Substitutions in a nanobody against a bacterial DUF1064 protein

The target was a bacterial DUF1064 domain-containing protein.

Target sequence: MSKYFNVKTELHGVTFASQKEAGRYQELLWMQRAGFVRNIELQPRYDLVVNGKKCGFYKADFRYEDAKTGNAVVEDVKNENTRTAVFALKKKLVKALYDIDIVEVY

Starting nanobody: QVKLEESGGGLVQAGGSLRLSCAASERSLSNRPMAWFRQAPGAEREFVAVIGYYNKRTYYADSVKGRFTISRDNAKVTVYLQMNNLKREDTAVYFCAVLSLSSIDYSPSGMEYWGQGTQVTVSS

Structure prediction before any mutation:
Amino acid sequence: MSKYFNVKTELHGVTFASQKEAGRYQELLWMQRAGFVRNIELQPRYDLVVNGKKCGFYKADFRYEDAKTGNAVVEDVKNENTRTAVFALKKKLVKALYDIDIVEVY
Amino acid sequence: QVKLEESGGGLVQAGGSLRLSCAASERSLSNRPMAWFRQAPGAEREFVAVIGYYNKRTYYADSVKGRFTISRDNAKVTVYLQMNNLKREDTAVYFCAVLSLSSIDYSPSGMEYWGQGTQVTVSS
């Protein structure tokens, strides 16, 4: 993936494609230390399988648990240029296939 | 080249209020958690409050919880500290800081950049 091979920032042994993604990860880590979130996962992957056929995949930036509610949160760090029609379609497919509402973080 | 400029310090009577501001000179700092620290004479710098960039989640030292409010304006790259019900114990130089990308510590060693500080003096 060009995201991993175009390393812009390394944080805690993890390589990010941009400062914005690394900045969000650092924010999630201090939130975890403060007790707001737990079980931070990087790059959760959702295969887009329809009638047994893989049509693609979606890879978010982060998944974690809200420590107060126990609810899973799946985030993708975005700007206006990365909010494409393909992203919008994949977000709808993830909702339909997994019942997950991707949170867009700007 | 990076500058954090605090303002809004001064002399205030106990029970009064002050609002501190900290403006960053570089847009490159705009996506980082930012914090306030303070240092009383003869003491080490102590954590006061921190605010995240993306969801603006806040965390406070127990000594100021309920009295101080941290906030930020990401468009101006500016963080604020609203200090209410001030006590003599709040007298200190207040420093704005940016968390190091390599650290999650709220200790002074976990900060990458510091402001010059602004004096807050609470009179009885």

Every structure and binding effect described here was computed, and none was measured.

The first mutant was P33I + Y106T, with residues numbered sequentially rather than by an antibody scheme. The nanobody's P33, in CDR1, lay against Q26, E27 and W30 on a target helix, while its Y106, in CDR3, packed on W30 and hydrogen-bonded to that residue's backbone. The pair was predicted to boost binding greatly and became the running best. I33 kept Q26 and W30, T106 only grazed W30, and CDR2 rearranged its contacts, with N55 gaining hydrogen bonds to the target's R24 and E27. The nanobody may have settled better on the helix, but neither substitution can take the credit alone.

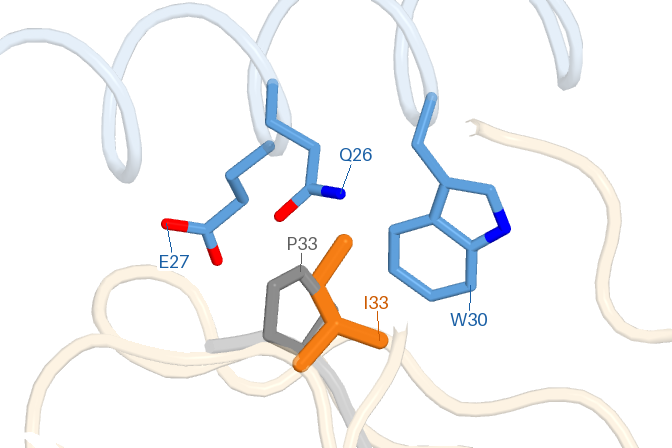
P33I beside target Q26, E27 and W30, with the old side chain gray, the new one orange and the target's residues blue. Dashes in these pictures mark polar contacts in a single prediction; some don't hold up in repeat predictions, and the text doesn't count them.

Next came V50M, at a CDR2 valine that rested on the target's W30. The modelled interface deteriorated sharply. Methionine still reached W30, but the new N55 hydrogen bonds disappeared, as did the packing of the nanobody's Y53 on target R24. The longer side chain probably pushed CDR2 out of position.

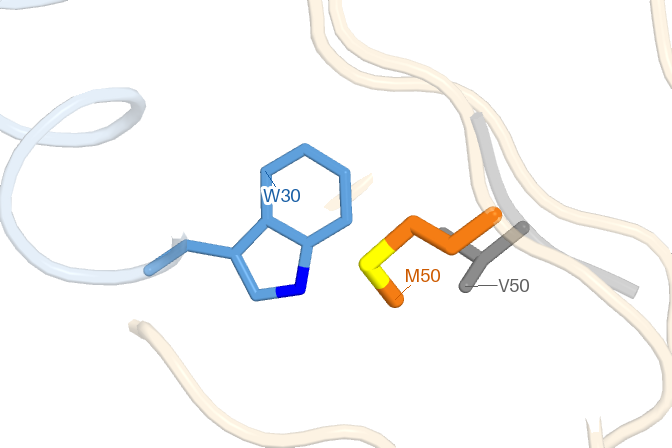
V50M with target W30.

N31G removed a CDR1 side chain that leaned on the target's K20. This mutant was inferior by the score. Glycine made only a faint contact with target G23, and although the nanobody's Y54 picked up contacts, Y53 let go of R24. A side chain able to cover K20 seemed to be worth having.

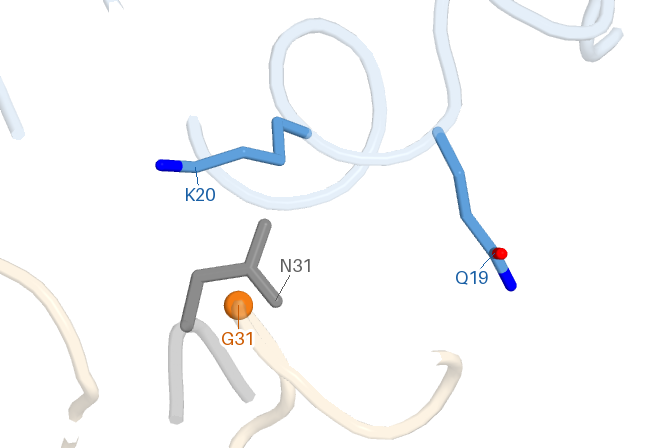
N31G with target Q19 and K20.

G52V added a side chain in CDR2, where glycine just brushed the target's E27 and W30. It was predicted to diminish binding severely. No reliable pose emerged, so there were no new contacts to inspect. Valine may not have fitted so close to the helix, or the loop may have needed a backbone shape that glycine adopts more easily.

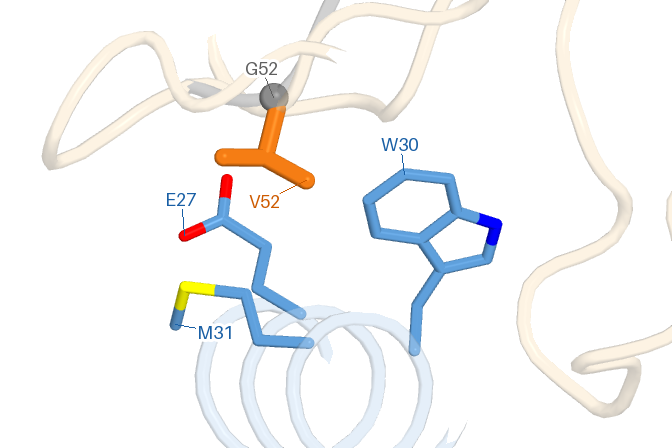
G52V with target E27, W30 and M31.

I33L revisited the CDR1 position where isoleucine sat on the target's Q26 and W30. The modelled interface improved, and this mutant became the running best. Leucine held those contacts and also reached E27, as the original proline had. Leucine and isoleucine are equal in size and similarly hydrophobic, so the gain probably came from shape: branching farther from the backbone may have suited this patch of helix.

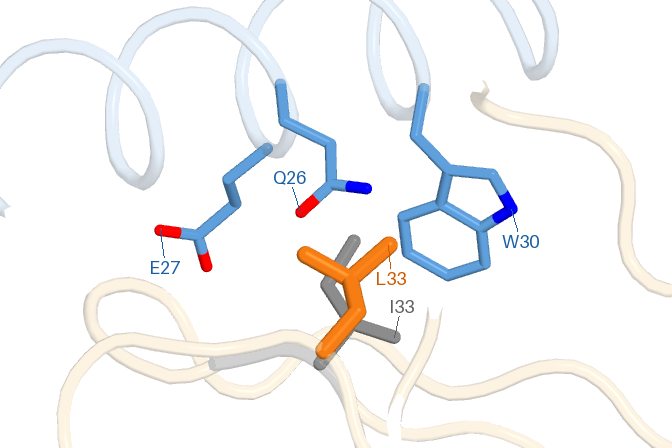
I33L with target Q26, E27 and W30.

N31F put an aromatic ring in place of the asparagine touching target K20. It proved superior by the score and was carried forward, giving a running best with F31, L33 and T106. Phenylalanine packed on both Q19 and K20, though the nanobody's Y53 stopped packing on target E27. Glutamine and lysine have polar tips but carbon-rich stems, which a ring can cover. Together with the glycine result, this suggested that the position rewarded added packing surface.

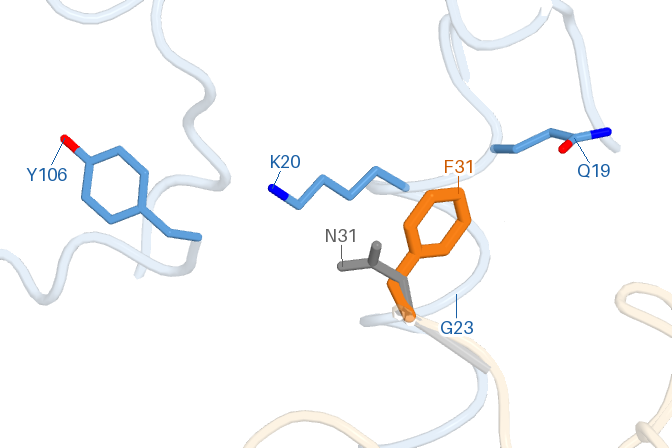
N31F with target Q19, K20, G23 and Y106.

Y54A trimmed a CDR2 tyrosine that spanned the target's helical R24 and strand residue V105, and whose backbone hydrogen-bonded to E27. Predicted binding diminished. Alanine kept the backbone bond and the R24 contact but fell short of V105, and the nanobody's L101 lost touch with target Q19. The ring's reach from helix to strand was probably what was missed.

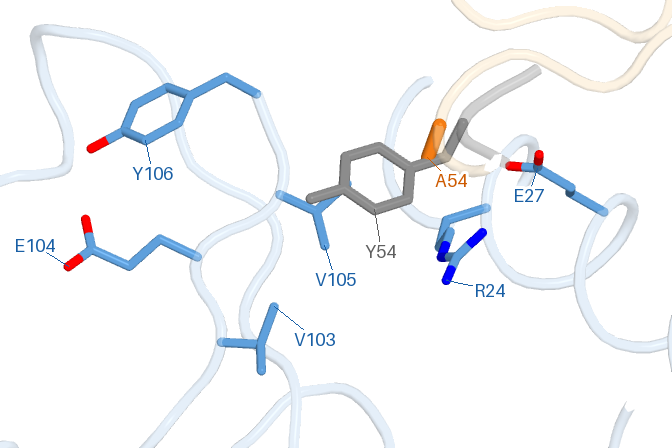
Y54A with target R24, E27, V105 and neighboring residues.

In CDR3, I104K replaced an isoleucine nestled against the target's L29, W30 and R33. The modelled interface deteriorated. Lysine left that patch for target H12, and the nanobody's R57 came off W30, while gains by its L101 and T106 did not compensate. A positive charge was likely a poor match for a largely hydrophobic patch bordered by an arginine.

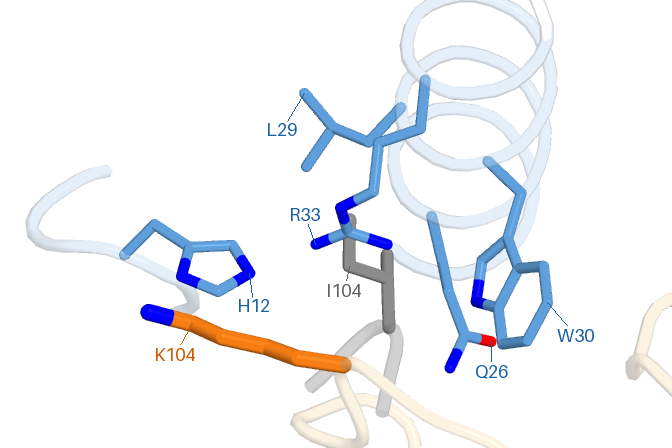
I104K with target H12, L29, W30 and R33.

L101N changed the CDR3 leucine that covered the target's Q19 and A22. By the score, this mutant was far inferior. Asparagine lost that packing and made only glancing contact with target Q26. Alanine offers just a methyl group and no side-chain hydrogen bonds, so a polar amide probably had little to gain where leucine had buried nonpolar surface.

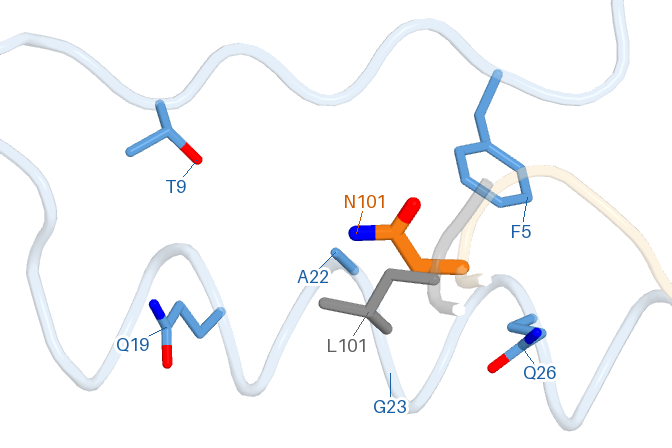
L101N with target Q19, A22, G23 and Q26.

I104L + S107T combined conservative substitutions in CDR3, where I104 touched target L29, W30 and R33 and S107 had no lasting contact. Predicted binding was essentially unchanged, so the running best stayed. Leucine kept L29 and W30, and threonine remained out of contact. The nanobody's D105 formed a salt bridge with target R33, while L101 slipped off Q19. These small gains and losses may have balanced.

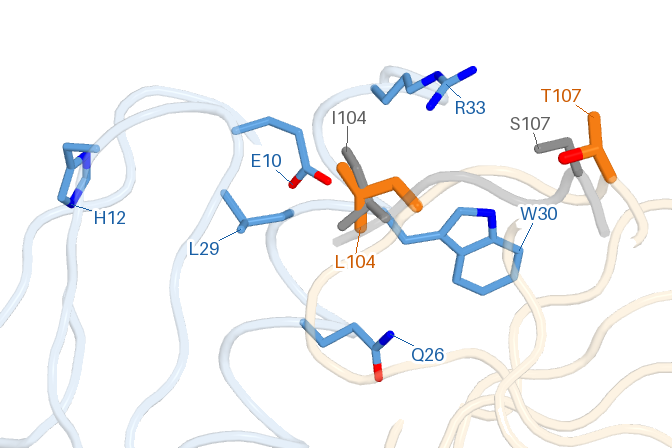
I104L + S107T with target H12, L29, W30 and R33.

S100A removed the hydroxyl from a CDR3 serine whose backbone hydrogen-bonded to the target's Q26. The modelled interface neither improved nor deteriorated appreciably. Alanine made the same bond, as might be expected of an interaction that does not use the side chain.

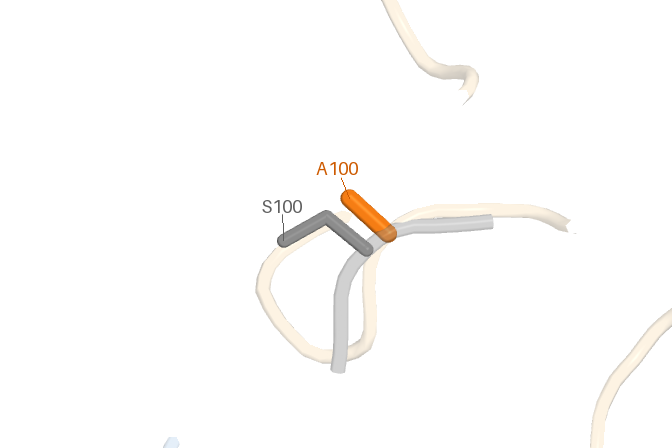
S100A, with no target residue near enough to be drawn.

K56N altered a CDR2 lysine that had only slight contact with the target's E27. It was predicted to diminish binding. Asparagine touched E27 just as lightly, so the contacts did not explain the result. One possibility is that losing the positive charge weakened a longer-range attraction to the glutamate.

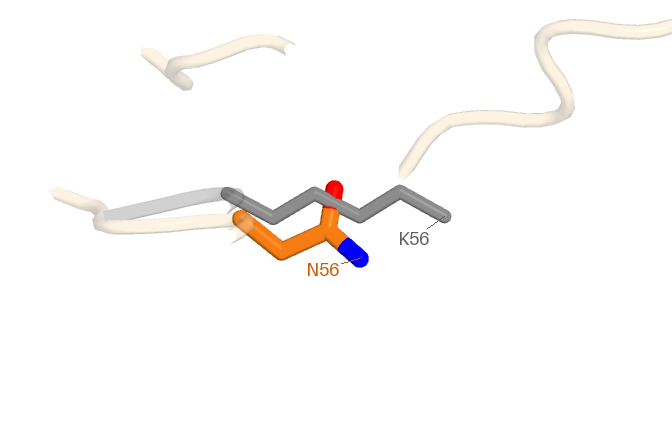
K56N, with no target residue close enough to show.

S28T + I104L paired a substitution at a CDR1 serine that had no regular target contact with another at the isoleucine on target L29, W30 and R33. The mutant was about level with the running best by the score and was not kept. T28 skimmed the target's Y4. L104 packed on L29 and W30 and made a backbone hydrogen bond to R33, while L101 again lost Q19. Leucine appeared to be an adequate stand-in for isoleucine.

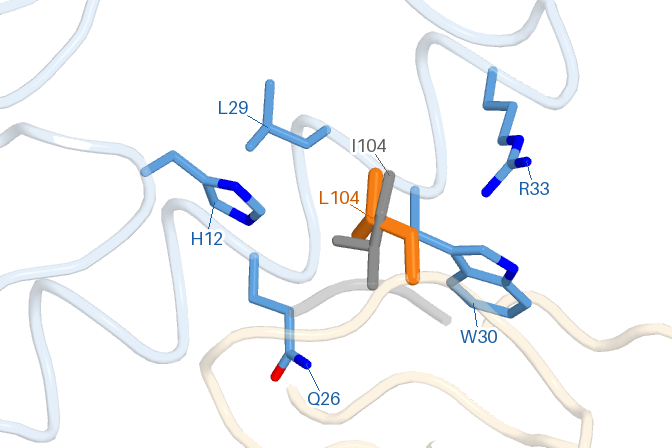
I104L with target H12, L29, W30 and R33.

S100K + I104L changed both the serine bonded through its backbone to target Q26 and the same CDR3 isoleucine. Predicted binding hardly moved, and the running best was retained. K100 preserved the backbone bond, L104 covered target L29, W30 and R33, and the nanobody's Y53 gained packing on the target's V105 and Y106. Even a long, charged side chain seemed acceptable at position 100, probably because it pointed away from the target.

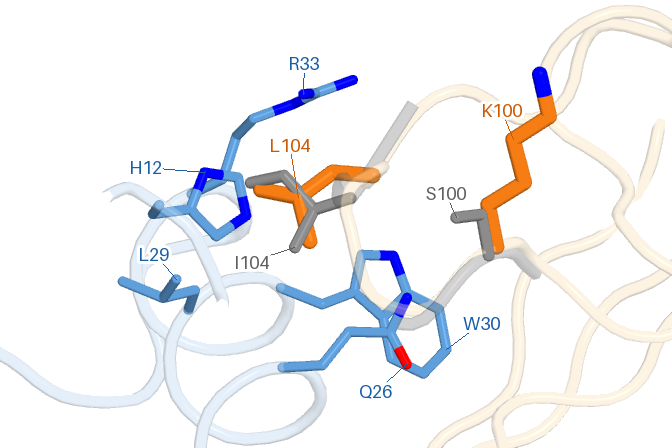
S100K + I104L with target Q26, L29, W30 and R33.

S100N placed an amide at that serine, whose link to the target was the backbone bond with Q26. The modelled interface stayed about as good as before. The bond survived, as it had with alanine and lysine, supporting the idea that the main chain did the work here.

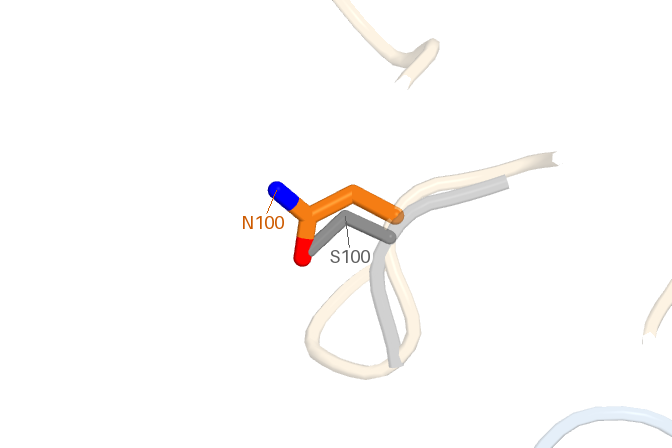
S100N, with no target residue within drawing range.

E26N took a negative charge from the nanobody's CDR1, at a residue with no persistent target contact. By the score, it was much the same as the running best. Asparagine found no steady partner either, so the position probably lay outside the working interface.

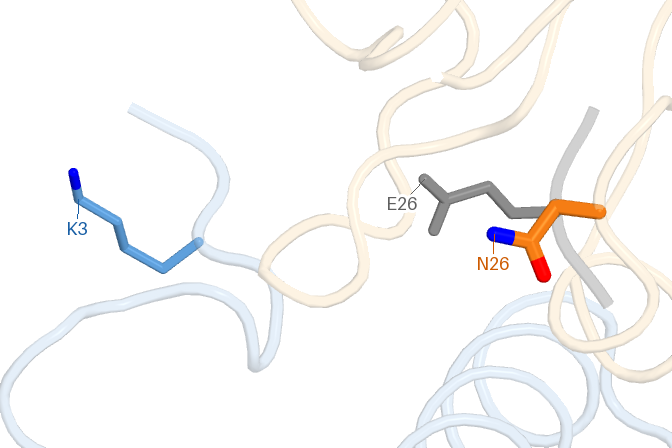
E26N with target K3.

I104F brought a ring to the isoleucine's place against target L29, W30 and R33. This substitution was predicted to diminish binding. Phenylalanine touched the same residues, and L101 lost Q19, but that loss had also occurred in neutral mutants, so the contacts gave no clear explanation. Given the lysine and leucine results, the site seemed to prefer a medium-sized aliphatic side chain to a charge or a rigid ring.

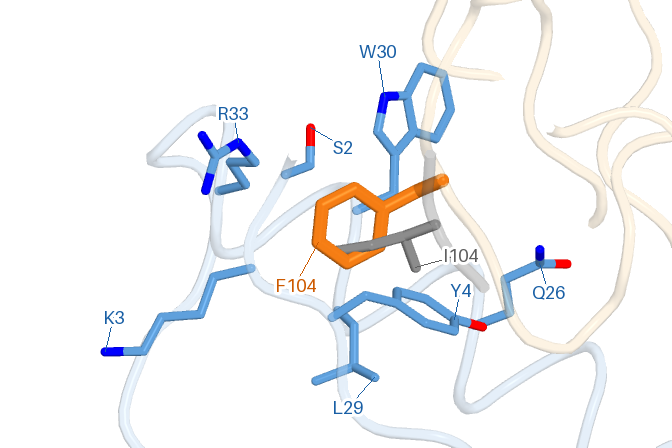
I104F with target Q26, L29, W30 and R33.

The best design overall was the one reached with N31F, which differed from the start by N31F + P33L + Y106T. It was far superior to the starting nanobody by the score, and its interface was predicted with confidence.

Final nanobody: QVKLEESGGGLVQAGGSLRLSCAASERSLSFRLMAWFRQAPGAEREFVAVIGYYNKRTYYADSVKGRFTISRDNAKVTVYLQMNNLKREDTAVYFCAVLSLSSIDTSPSGMEYWGQGTQVTVSS

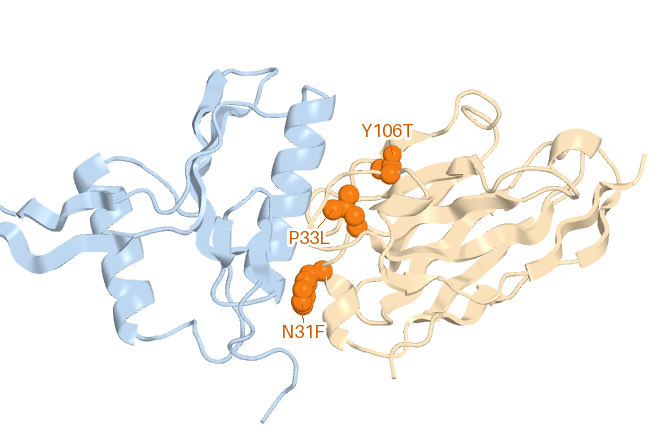
The final complex, with the target pale blue, the nanobody pale orange and the side chains that differ from the start as orange spheres.

The predictions favored a binder that covered the target's helical face from Q19 to R33 with closely fitted, mostly nonpolar side chains. On the nanobody, that meant an aromatic ring at 31 over target Q19 and K20, leucine at 33 against Q26, E27 and W30, and leucine at 101 on Q19 and A22. Position 104 suited isoleucine, or apparently leucine, against L29, W30 and R33, and tyrosine at 54 bridged R24 and V105. Threonine at 106 accompanied the large early gain but was never tested alone.

Polar contacts in the favored model centered on target Q26, bonded to the backbone of nanobody S100 and S103, and target E27, bonded to the backbone of Y53, Y54 and N55, with N55 also bonding to R24. The side chains tried at nanobody positions 26, 28, 100 and 107 appeared to matter little. The predictions argued against enlarging V50 or G52 near the target's W30, stripping the side chains at 31 or 54, putting polar or charged groups at 101 or 104, placing a ring at 104, and trading K56 for asparagine.